Mutations in a nanobody directed at a UPF0033 domain

A glutamate on one helix of the target, a UPF0033 domain-containing protein, is ringed by the CDR2 loop of the starting binder, a 114-residue nanobody. CDR3 lies against the neighbouring strands. All structures and binding outcomes here are predictions, with no measured affinity behind them.

Target sequence: MAEANEELDVRGLNCPQPILRLRVGLKKIKPGQVLQVIATDPGSTRDIMTFCEQTDNTLLSSSQEAGNYIFFIQKD

Starting nanobody: QVQLVESGGGLVQVGGSLRLSCVVSGSISSIYAMGWYRQAPGKRREMVADIKQLGSTKYAGSVKGRFTISRDNAKKTSYLQMNNVKPEDTGVYYCRLRTPEDYWGQGTQVTVSS

A model of the two together, with the target as the first chain:
Amino acid sequence: MAEANEELDVRGLNCPQPILRLRVGLKKIKPGQVLQVIATDPGSTRDIMTFCEQTDNTLLSSSQEAGNYIFFIQKD
Amino acid sequence: QVQLVESGGGLVQVGGSLRLSCVVSGSISSIYAMGWYRQAPGKRREMVADIKQLGSTKYAGSVKGRFTISRDNAKKTSYLQMNNVKPEDTGVYYCRLRTPEDYWGQGTQVTVSS
């Protein structure tokens, strides 16, 4: 059951913009809430995983569909 | 279906050591974060340790320096090494797989005898 409290669309953006937007989006949710991110930059998977590893946010899932990269991130 | 199976629980003397294991079985593509939680009688379940895919760890203050979480991605397994155990470490230890579905194991009892 994949549910998100907020959604962030960063399709069409390239490094470093998806991460910059992710930081802003995460400030809009409370601890325990989930942000869904959709991106097209193929580097986003590595970048988002590294970002979550280094911060108080947890990557819950990463998937690809029709050229899009979809992430669910939980704020710790 | 995804299942988490804990093992390694039991009776341990104060100051002793115990190693818990949690094996993830079933159809799951990626494991980004795993954790260990515990619940003593009459208390809420509390986080003990968490480990992310690239190896970053987080610990409850009460276990920091005594417990170590690790993972073996090839075996889909997480370990909790419990050293210098104290009576307050007594409880049921649960493995958690951090996904949108949020899976939990059935728990394994750890009892610290004085």

Numbering runs sequentially along each chain and follows no antibody scheme. The glutamate is target Glu53. Each mutant is made from, and compared with, the best design so far, initially the starting nanobody.

1. Methionine in place of binder Tyr32 (CDR1), with asparagine in place of Pro100 (CDR3), sends computed binding sharply down. Tyr32 only grazes target Leu60, whereas Pro100 rests against target Ala2, Leu60, Ser61 and Phe72. A small polar amide may suit that largely nonpolar patch poorly, but the mutant cannot be placed reliably and either mutation could be responsible.

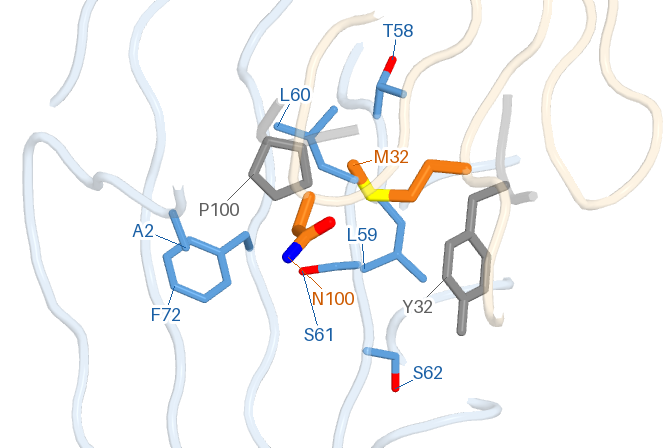
Asn100 and Met32 laid onto the earlier pose near target Leu60, Ser61 and Phe72, with old side chains gray, new ones orange and target residues blue. Throughout, dashed lines are the polar contacts of just the one model drawn; a bond that most other predictions lack is treated as absent in the text.

2. With tyrosine in place of binder Leu54 (CDR2) and phenylalanine in place of Arg96 (CDR3), computed binding goes far down. Leu54 lies against target Met49 and Glu53, and its backbone hydrogen-bonds to the latter; Arg96 just reaches target Gln74. A ring may fit the helix surface less well than leucine, though the mutations are not separated and the new pose is uncertain.

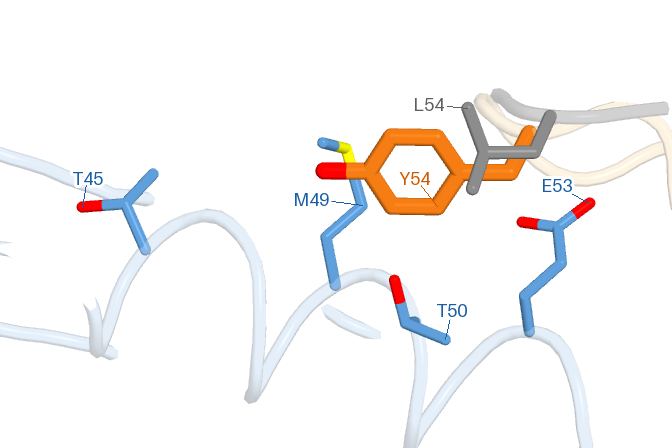
Tyr54 in place of leucine, laid onto the earlier pose beside target Met49, Thr50 and Glu53.

3. Arginine in place of binder Leu54 and tyrosine in place of Gly55 bring computed binding steeply down. Both original CDR2 residues hydrogen-bond to target Glu53 through their backbones. Arginine might seem a natural partner for glutamate, but this pair removes both leucine's nonpolar contact and glycine's conformational freedom, and no dependable pose emerges.

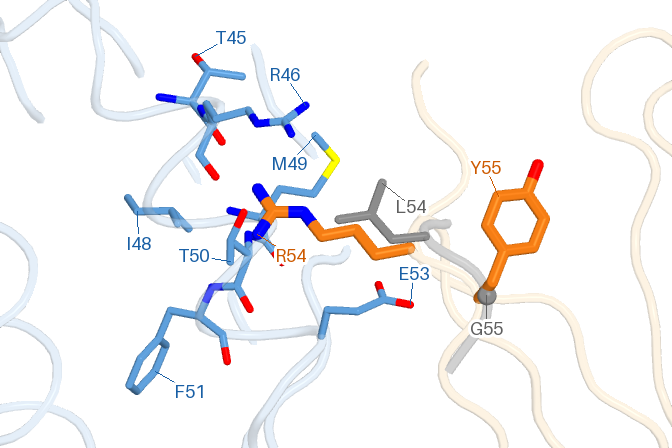
Arg54 and Tyr55 laid onto the earlier pose near target Met49, Thr50 and Glu53.

4. Histidine in place of binder Lys52 (CDR2) takes computed binding a long way down. The lysine hydrogen-bonds to the backbone of target Cys52, Thr55 and Asn57, leans on Glu53 and forms a salt bridge with Asp76. Histidine, shorter and mostly uncharged, probably cannot reach or satisfy these partners, and the mutant has no reliable placement.

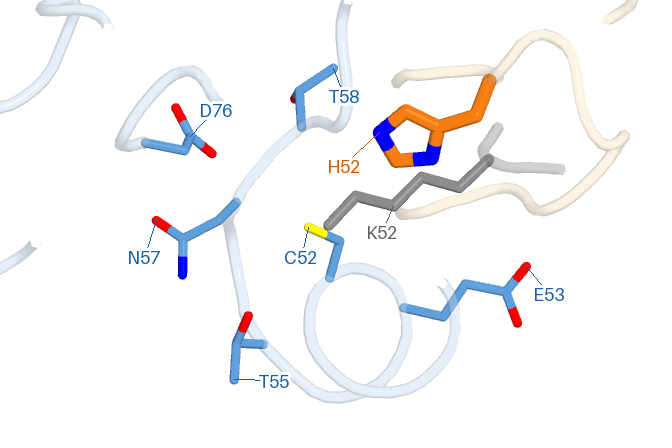
His52 in place of lysine, with target Cys52, Thr55, Asn57 and Asp76.

5. For isoleucine in place of binder Tyr32 and glutamine in place of Glu101 (CDR3), computed binding goes down heavily and the pose becomes uncertain. Tyr32 merely brushes target Leu60, as Glu101 does target Met1 and Ala2. Such faint contacts do not explain the loss.

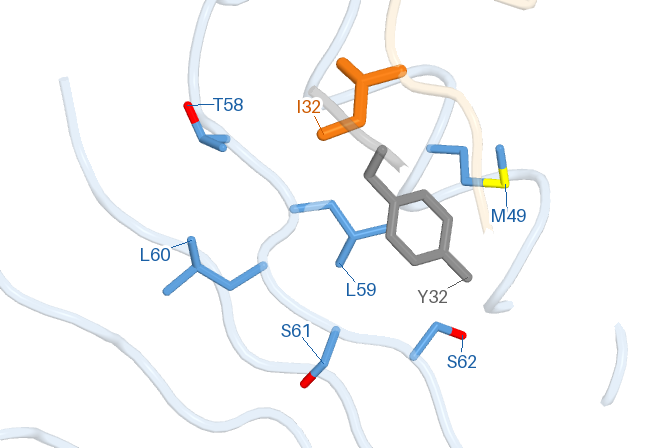
Ile32 in place of tyrosine, near target Leu59, Leu60 and Ser61.

6. Serine in place of binder Tyr32, together with histidine in place of Ser56 (CDR2), moves computed binding down. Ser56 sits against target Glu53 and hydrogen-bonds to it through both backbone and hydroxyl. A larger imidazole could disturb that close fit, but the mutant's position is unresolved and the CDR1 mutation may also contribute.

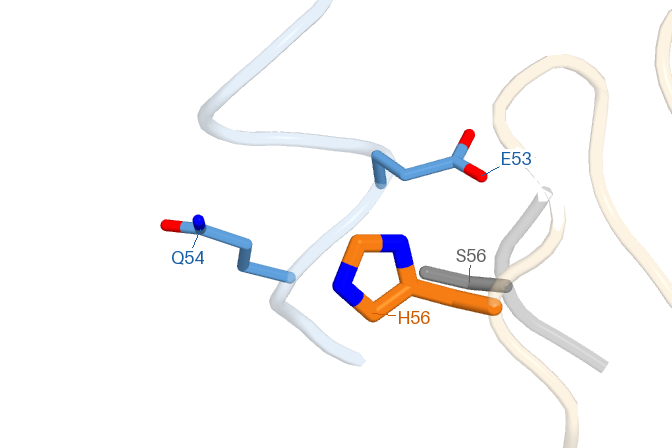
His56 in place of serine, beside target Glu53 and Gln54.

7. When asparagine stands in place of binder Leu54, computed binding goes down sharply. The side chains are similar in size, but a polar amide now replaces the hydrocarbon that covers target Met49 and Glu53, and no convincing pose results. With mutants 2 and 3, this suggests that the helix favors an aliphatic partner here.

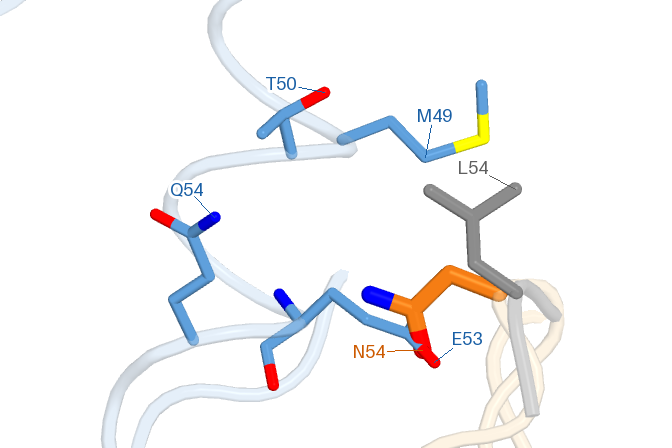
Asn54 in place of leucine, laid onto the earlier pose near target Met49 and Glu53.

8. Arginine in place of binder Tyr32 and leucine in place of Pro100 drive computed binding far down. Leucine could in principle cover target Phe72 as proline does, but the mutant cannot be positioned with confidence. Tyr32, despite its slight contact with target Leu60, may help shape the binder's loops, although none of these mutants changes it alone.

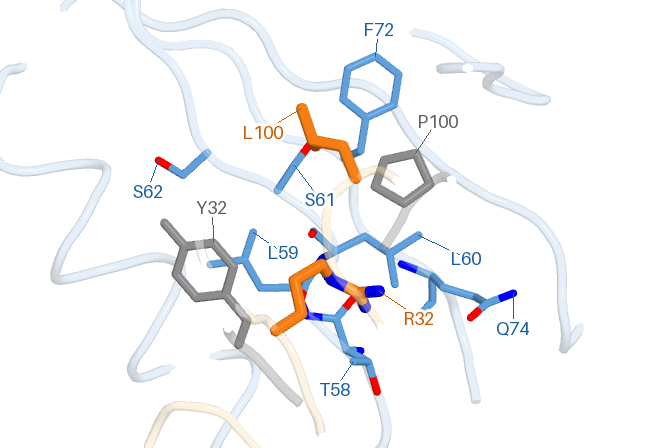
Leu100 and Arg32 laid onto the earlier pose near target Leu60, Ser61 and Phe72.

9. With phenylalanine in place of binder Gln53 (CDR2) and arginine in place of Pro100, computed binding goes up. Gln53 hardly meets the helix, whereas the Phe53 backbone hydrogen-bonds to target Glu53, though binder Gly55 loses its own such bond. Arg100 keeps contact with target Ser61 and Phe72, trades Leu60 for Met1, and adds a backbone-to-backbone hydrogen bond with Ala2. Either mutation may supply the gain, and both are carried forward.

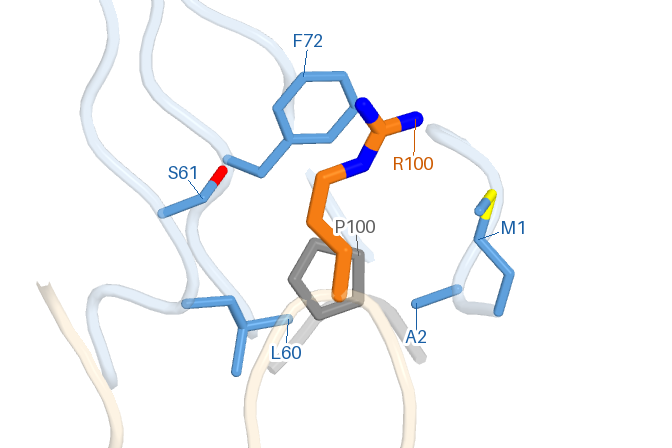
Arg100 in place of proline, with target Met1, Ala2, Ser61 and Phe72.

10. Threonine in place of binder Arg98 (CDR3) and phenylalanine in place of Arg100 pull computed binding steeply down. Arg98 hydrogen-bonds to target Thr58 and Gln74 and pairs with Asp76, while Arg100 lies across Ser61 and Phe72. Losing both long, charged side chains plausibly loosens CDR3, but their shares are unknown and the pose is unreliable.

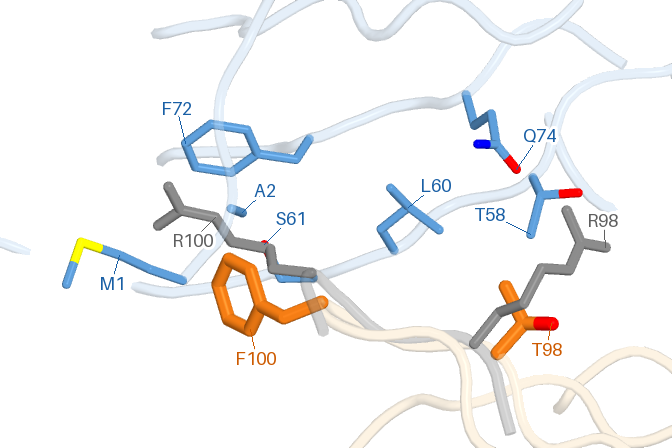
Phe100 and Thr98 in place of arginines, near target Thr58, Phe72 and Gln74.

11. Putting valine in place of binder Gly55 and isoleucine in place of Glu101 sends computed binding a long way down. In the best design so far, Gly55 skims target Glu53 and Glu101 rests on target Met1. The mutant has no trustworthy pose; a branched residue may strain the CDR2 turn, but the second mutation confounds that reading.

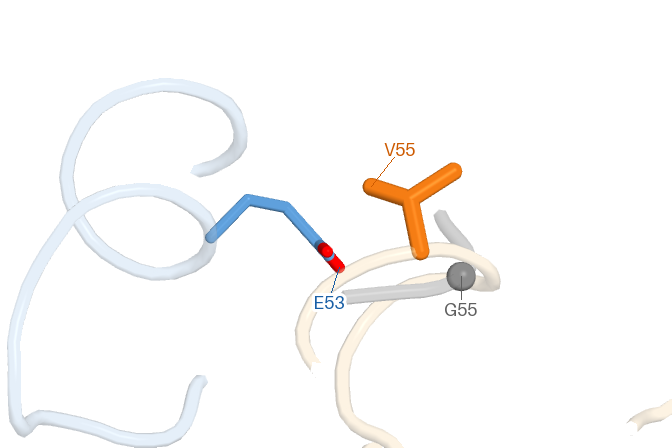
Val55 in place of glycine, laid onto the earlier pose beside target Glu53.

12. Glycine in place of binder Ile31 (CDR1) and serine in place of Thr99 (CDR3) move computed binding up. Ile31 presses against target Leu59 and Ser62, while glycine only skirts that strand; position 99 stays in light contact with Leu60. Binder Ser30 gains a backbone-to-backbone hydrogen bond with target Ser62, and Phe53 settles onto target Met49. These gains seem to outweigh the loss of a Ser56 hydrogen bond to target Glu53 and of Arg98's bonds to target Thr58 and Asp76. Both mutations are carried forward.

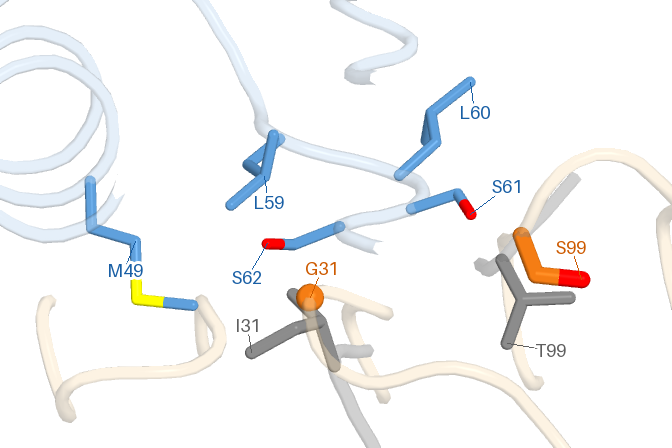
Gly31 and Ser99 in place of isoleucine and threonine, along target Leu59 to Ser62.

13. Isoleucine in place of binder Gly31 brings computed binding down. This reversion contacts target Leu59 and Leu60 and restores the Ser56 and Arg98 bonds, but binder Ser30 loses its bond to target Ser62 and Phe53 leaves target Met49. Since Ser99 remains, the comparison isolates a benefit of glycine, which probably lets CDR1 approach the strand more closely.

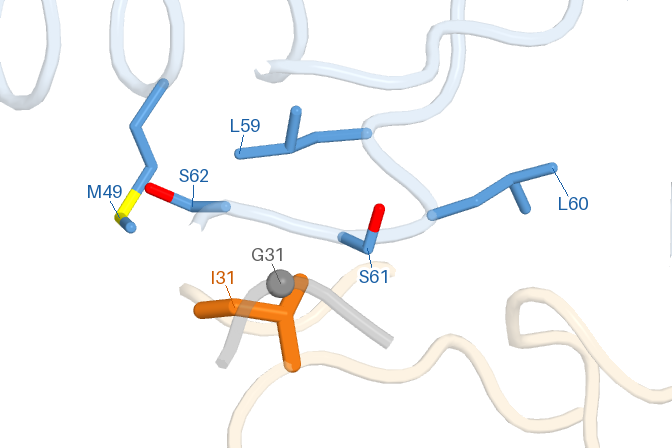
Ile31 in place of glycine, near target Met49, Leu59 and Leu60.

14. With threonine in place of binder Gly31 and leucine in place of Arg100, computed binding goes down greatly. Thr31 hydrogen-bonds to the backbone of target Leu60 and Ser61, and binder Ser56 regains its bond to target Glu53, yet the Ser30 bond to target Ser62 and the Phe53 contact with target Met49 again disappear. Leu100 touches target Ala2, Ser61 and Phe72 but lacks the backbone bond to Ala2. Both positions may contribute.

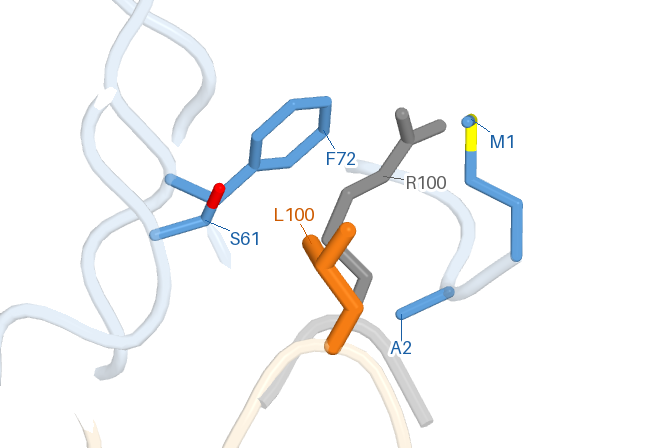
Leu100 in place of arginine, with target Ala2, Ser61 and Phe72.

15. Tyrosine in place of binder Phe53 takes computed binding up. Like phenylalanine, it lies against target Met49 and hydrogen-bonds to target Glu53 through its backbone. The hydroxyl may suit a partly exposed site, but the contacts do not account for the gain. Tyr53 is carried forward.

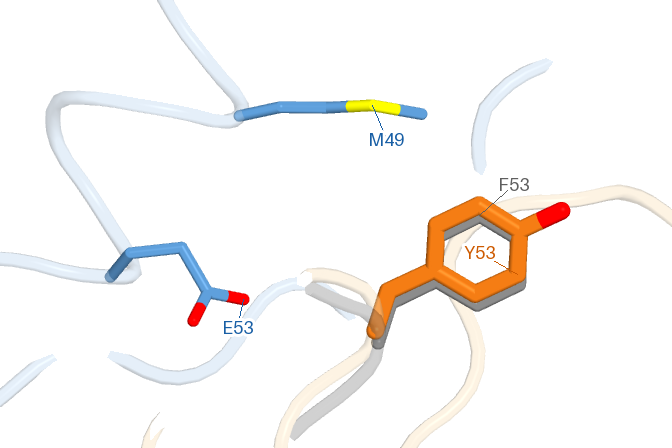
Tyr53 in place of phenylalanine, beside target Met49 and Glu53.

16. For asparagine in place of binder Ser30 (CDR1) and phenylalanine in place of Ser99, computed binding goes down. Asn30 preserves the backbone bond to target Ser62. In the best design so far, Ser99 hydrogen-bonds to the backbone of target Leu60; Phe99 instead leans on Ser61. Binder Gly31 gains backbone bonds to target Leu60 and Ser61, but Tyr32 loses its own to Leu60, and binder Lys58 loses a salt bridge with target Asp76. The ring may shift the loops, though neither mutation is tested alone.

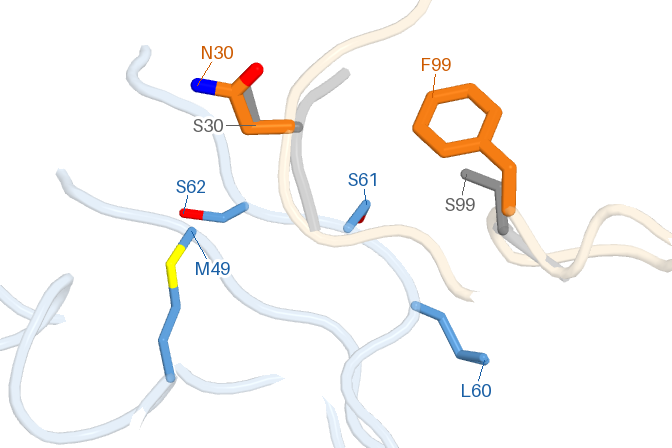
Asn30 and Phe99 in place of serines, near target Leu60, Ser61 and Ser62.

17. Leucine in place of binder Lys52 sends computed binding far down, leaving the pose undetermined. Leucine can neither hydrogen-bond through its side chain to the backbone of target Cys52, Thr55 and Asn57 nor pair with Asp76. As with histidine, the likely deficit is a positive charge on a long tether.

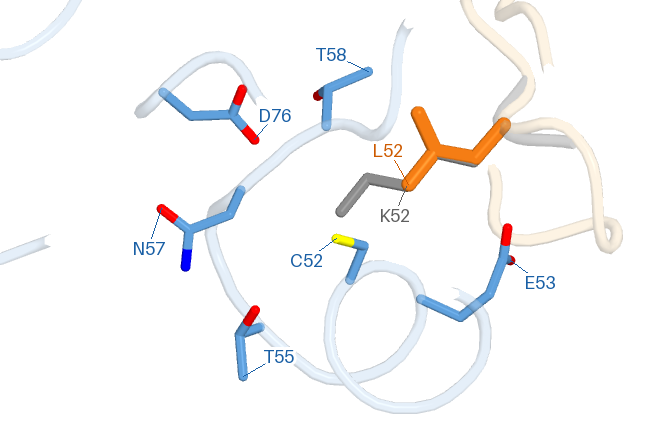
Leu52 in place of lysine, laid onto the earlier pose near target Cys52, Thr55, Asn57 and Asp76.

18. When phenylalanine stands in place of binder Gly31, computed binding goes steeply down. The ring contacts target Met49, Leu59 and Ser62, and binder Ser56 and Arg98 recover bonds to target Glu53 and Asp76. However, binder Ser30 and Tyr32 lose their backbone bonds to the strand, and Tyr53 loses target Met49. Like isoleucine and threonine, phenylalanine appears to make its own contacts at its neighbours' expense.

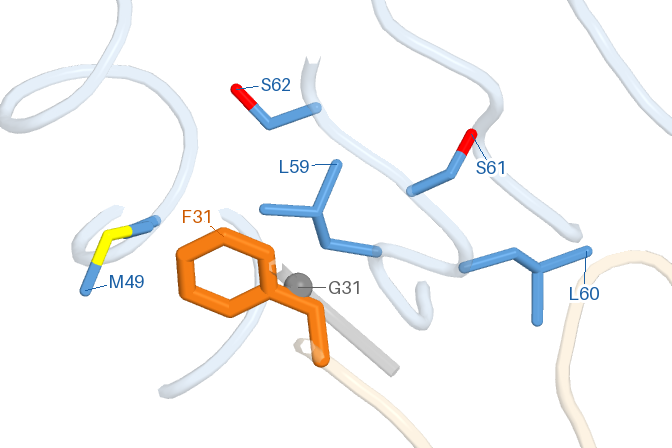
Phe31 in place of glycine, with target Met49, Leu59 and Ser62.

19. Lysine in place of binder Ser99 drives computed binding sharply down. Serine's short hydroxyl reaches the backbone of target Leu60, whereas the lysine mutant cannot be placed reliably. With mutant 16, this suggests that long or bulky side chains fit poorly here.

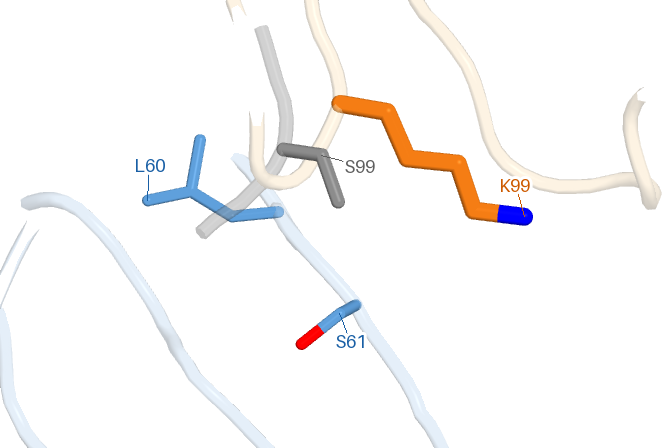
Lys99 in place of serine, beside target Leu60 and Ser61.

The best design overall is mutant 15, which differs from the start by Gly31, Tyr53, Ser99 and Arg100. Its computed binding is far stronger than the starting nanobody's, and its interface is predicted with confidence.

Final nanobody: QVQLVESGGGLVQVGGSLRLSCVVSGSISSGYAMGWYRQAPGKRREMVADIKYLGSTKYAGSVKGRFTISRDNAKKTSYLQMNNVKPEDTGVYYCRLRSREDYWGQGTQVTVSS

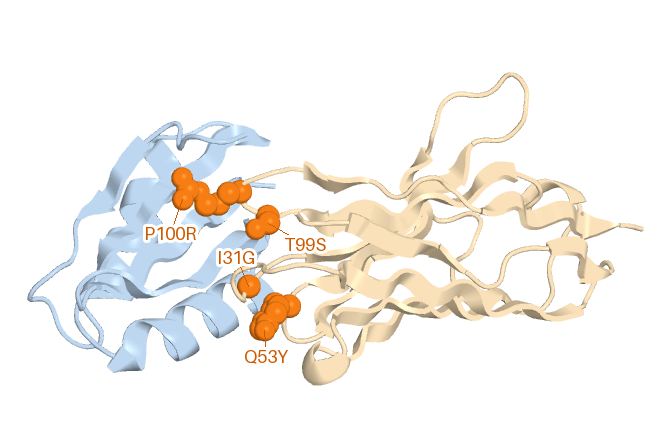
The whole final complex, with the target pale blue, the binder pale orange and side chains that differ from the start as orange spheres.

At the target's helix, the predictions favor a CDR2 whose backbone, from Tyr53 to Ser56, hydrogen-bonds to target Glu53. Binder Lys52 supplies a long, positive side chain for the backbone just beyond the helix and for Asp76, while binder Lys58 pairs with target Asp56 and Asp76. Target Met49 is best covered by an aromatic residue at binder position 53, preferably tyrosine, and leucine at 54.

Along the target's strands, the predictions favor close backbone contact. Glycine at binder position 31 appears to let Ser30 and Tyr32 bond to target Ser62 and Leu60, and a small hydroxyl at 99 also reaches the Leu60 backbone. Binder Arg98 meets target Thr58 and Gln74, and Arg100 spans target Ala2, Ser61 and Phe72.

The predictions argue against replacing binder Lys52, making position 54 polar, adding a side chain at 31 or putting a long one at 99. Replacing binder Tyr32, Gly55, Ser56 or either interface arginine also looks unfavorable, though that evidence comes only from paired mutations.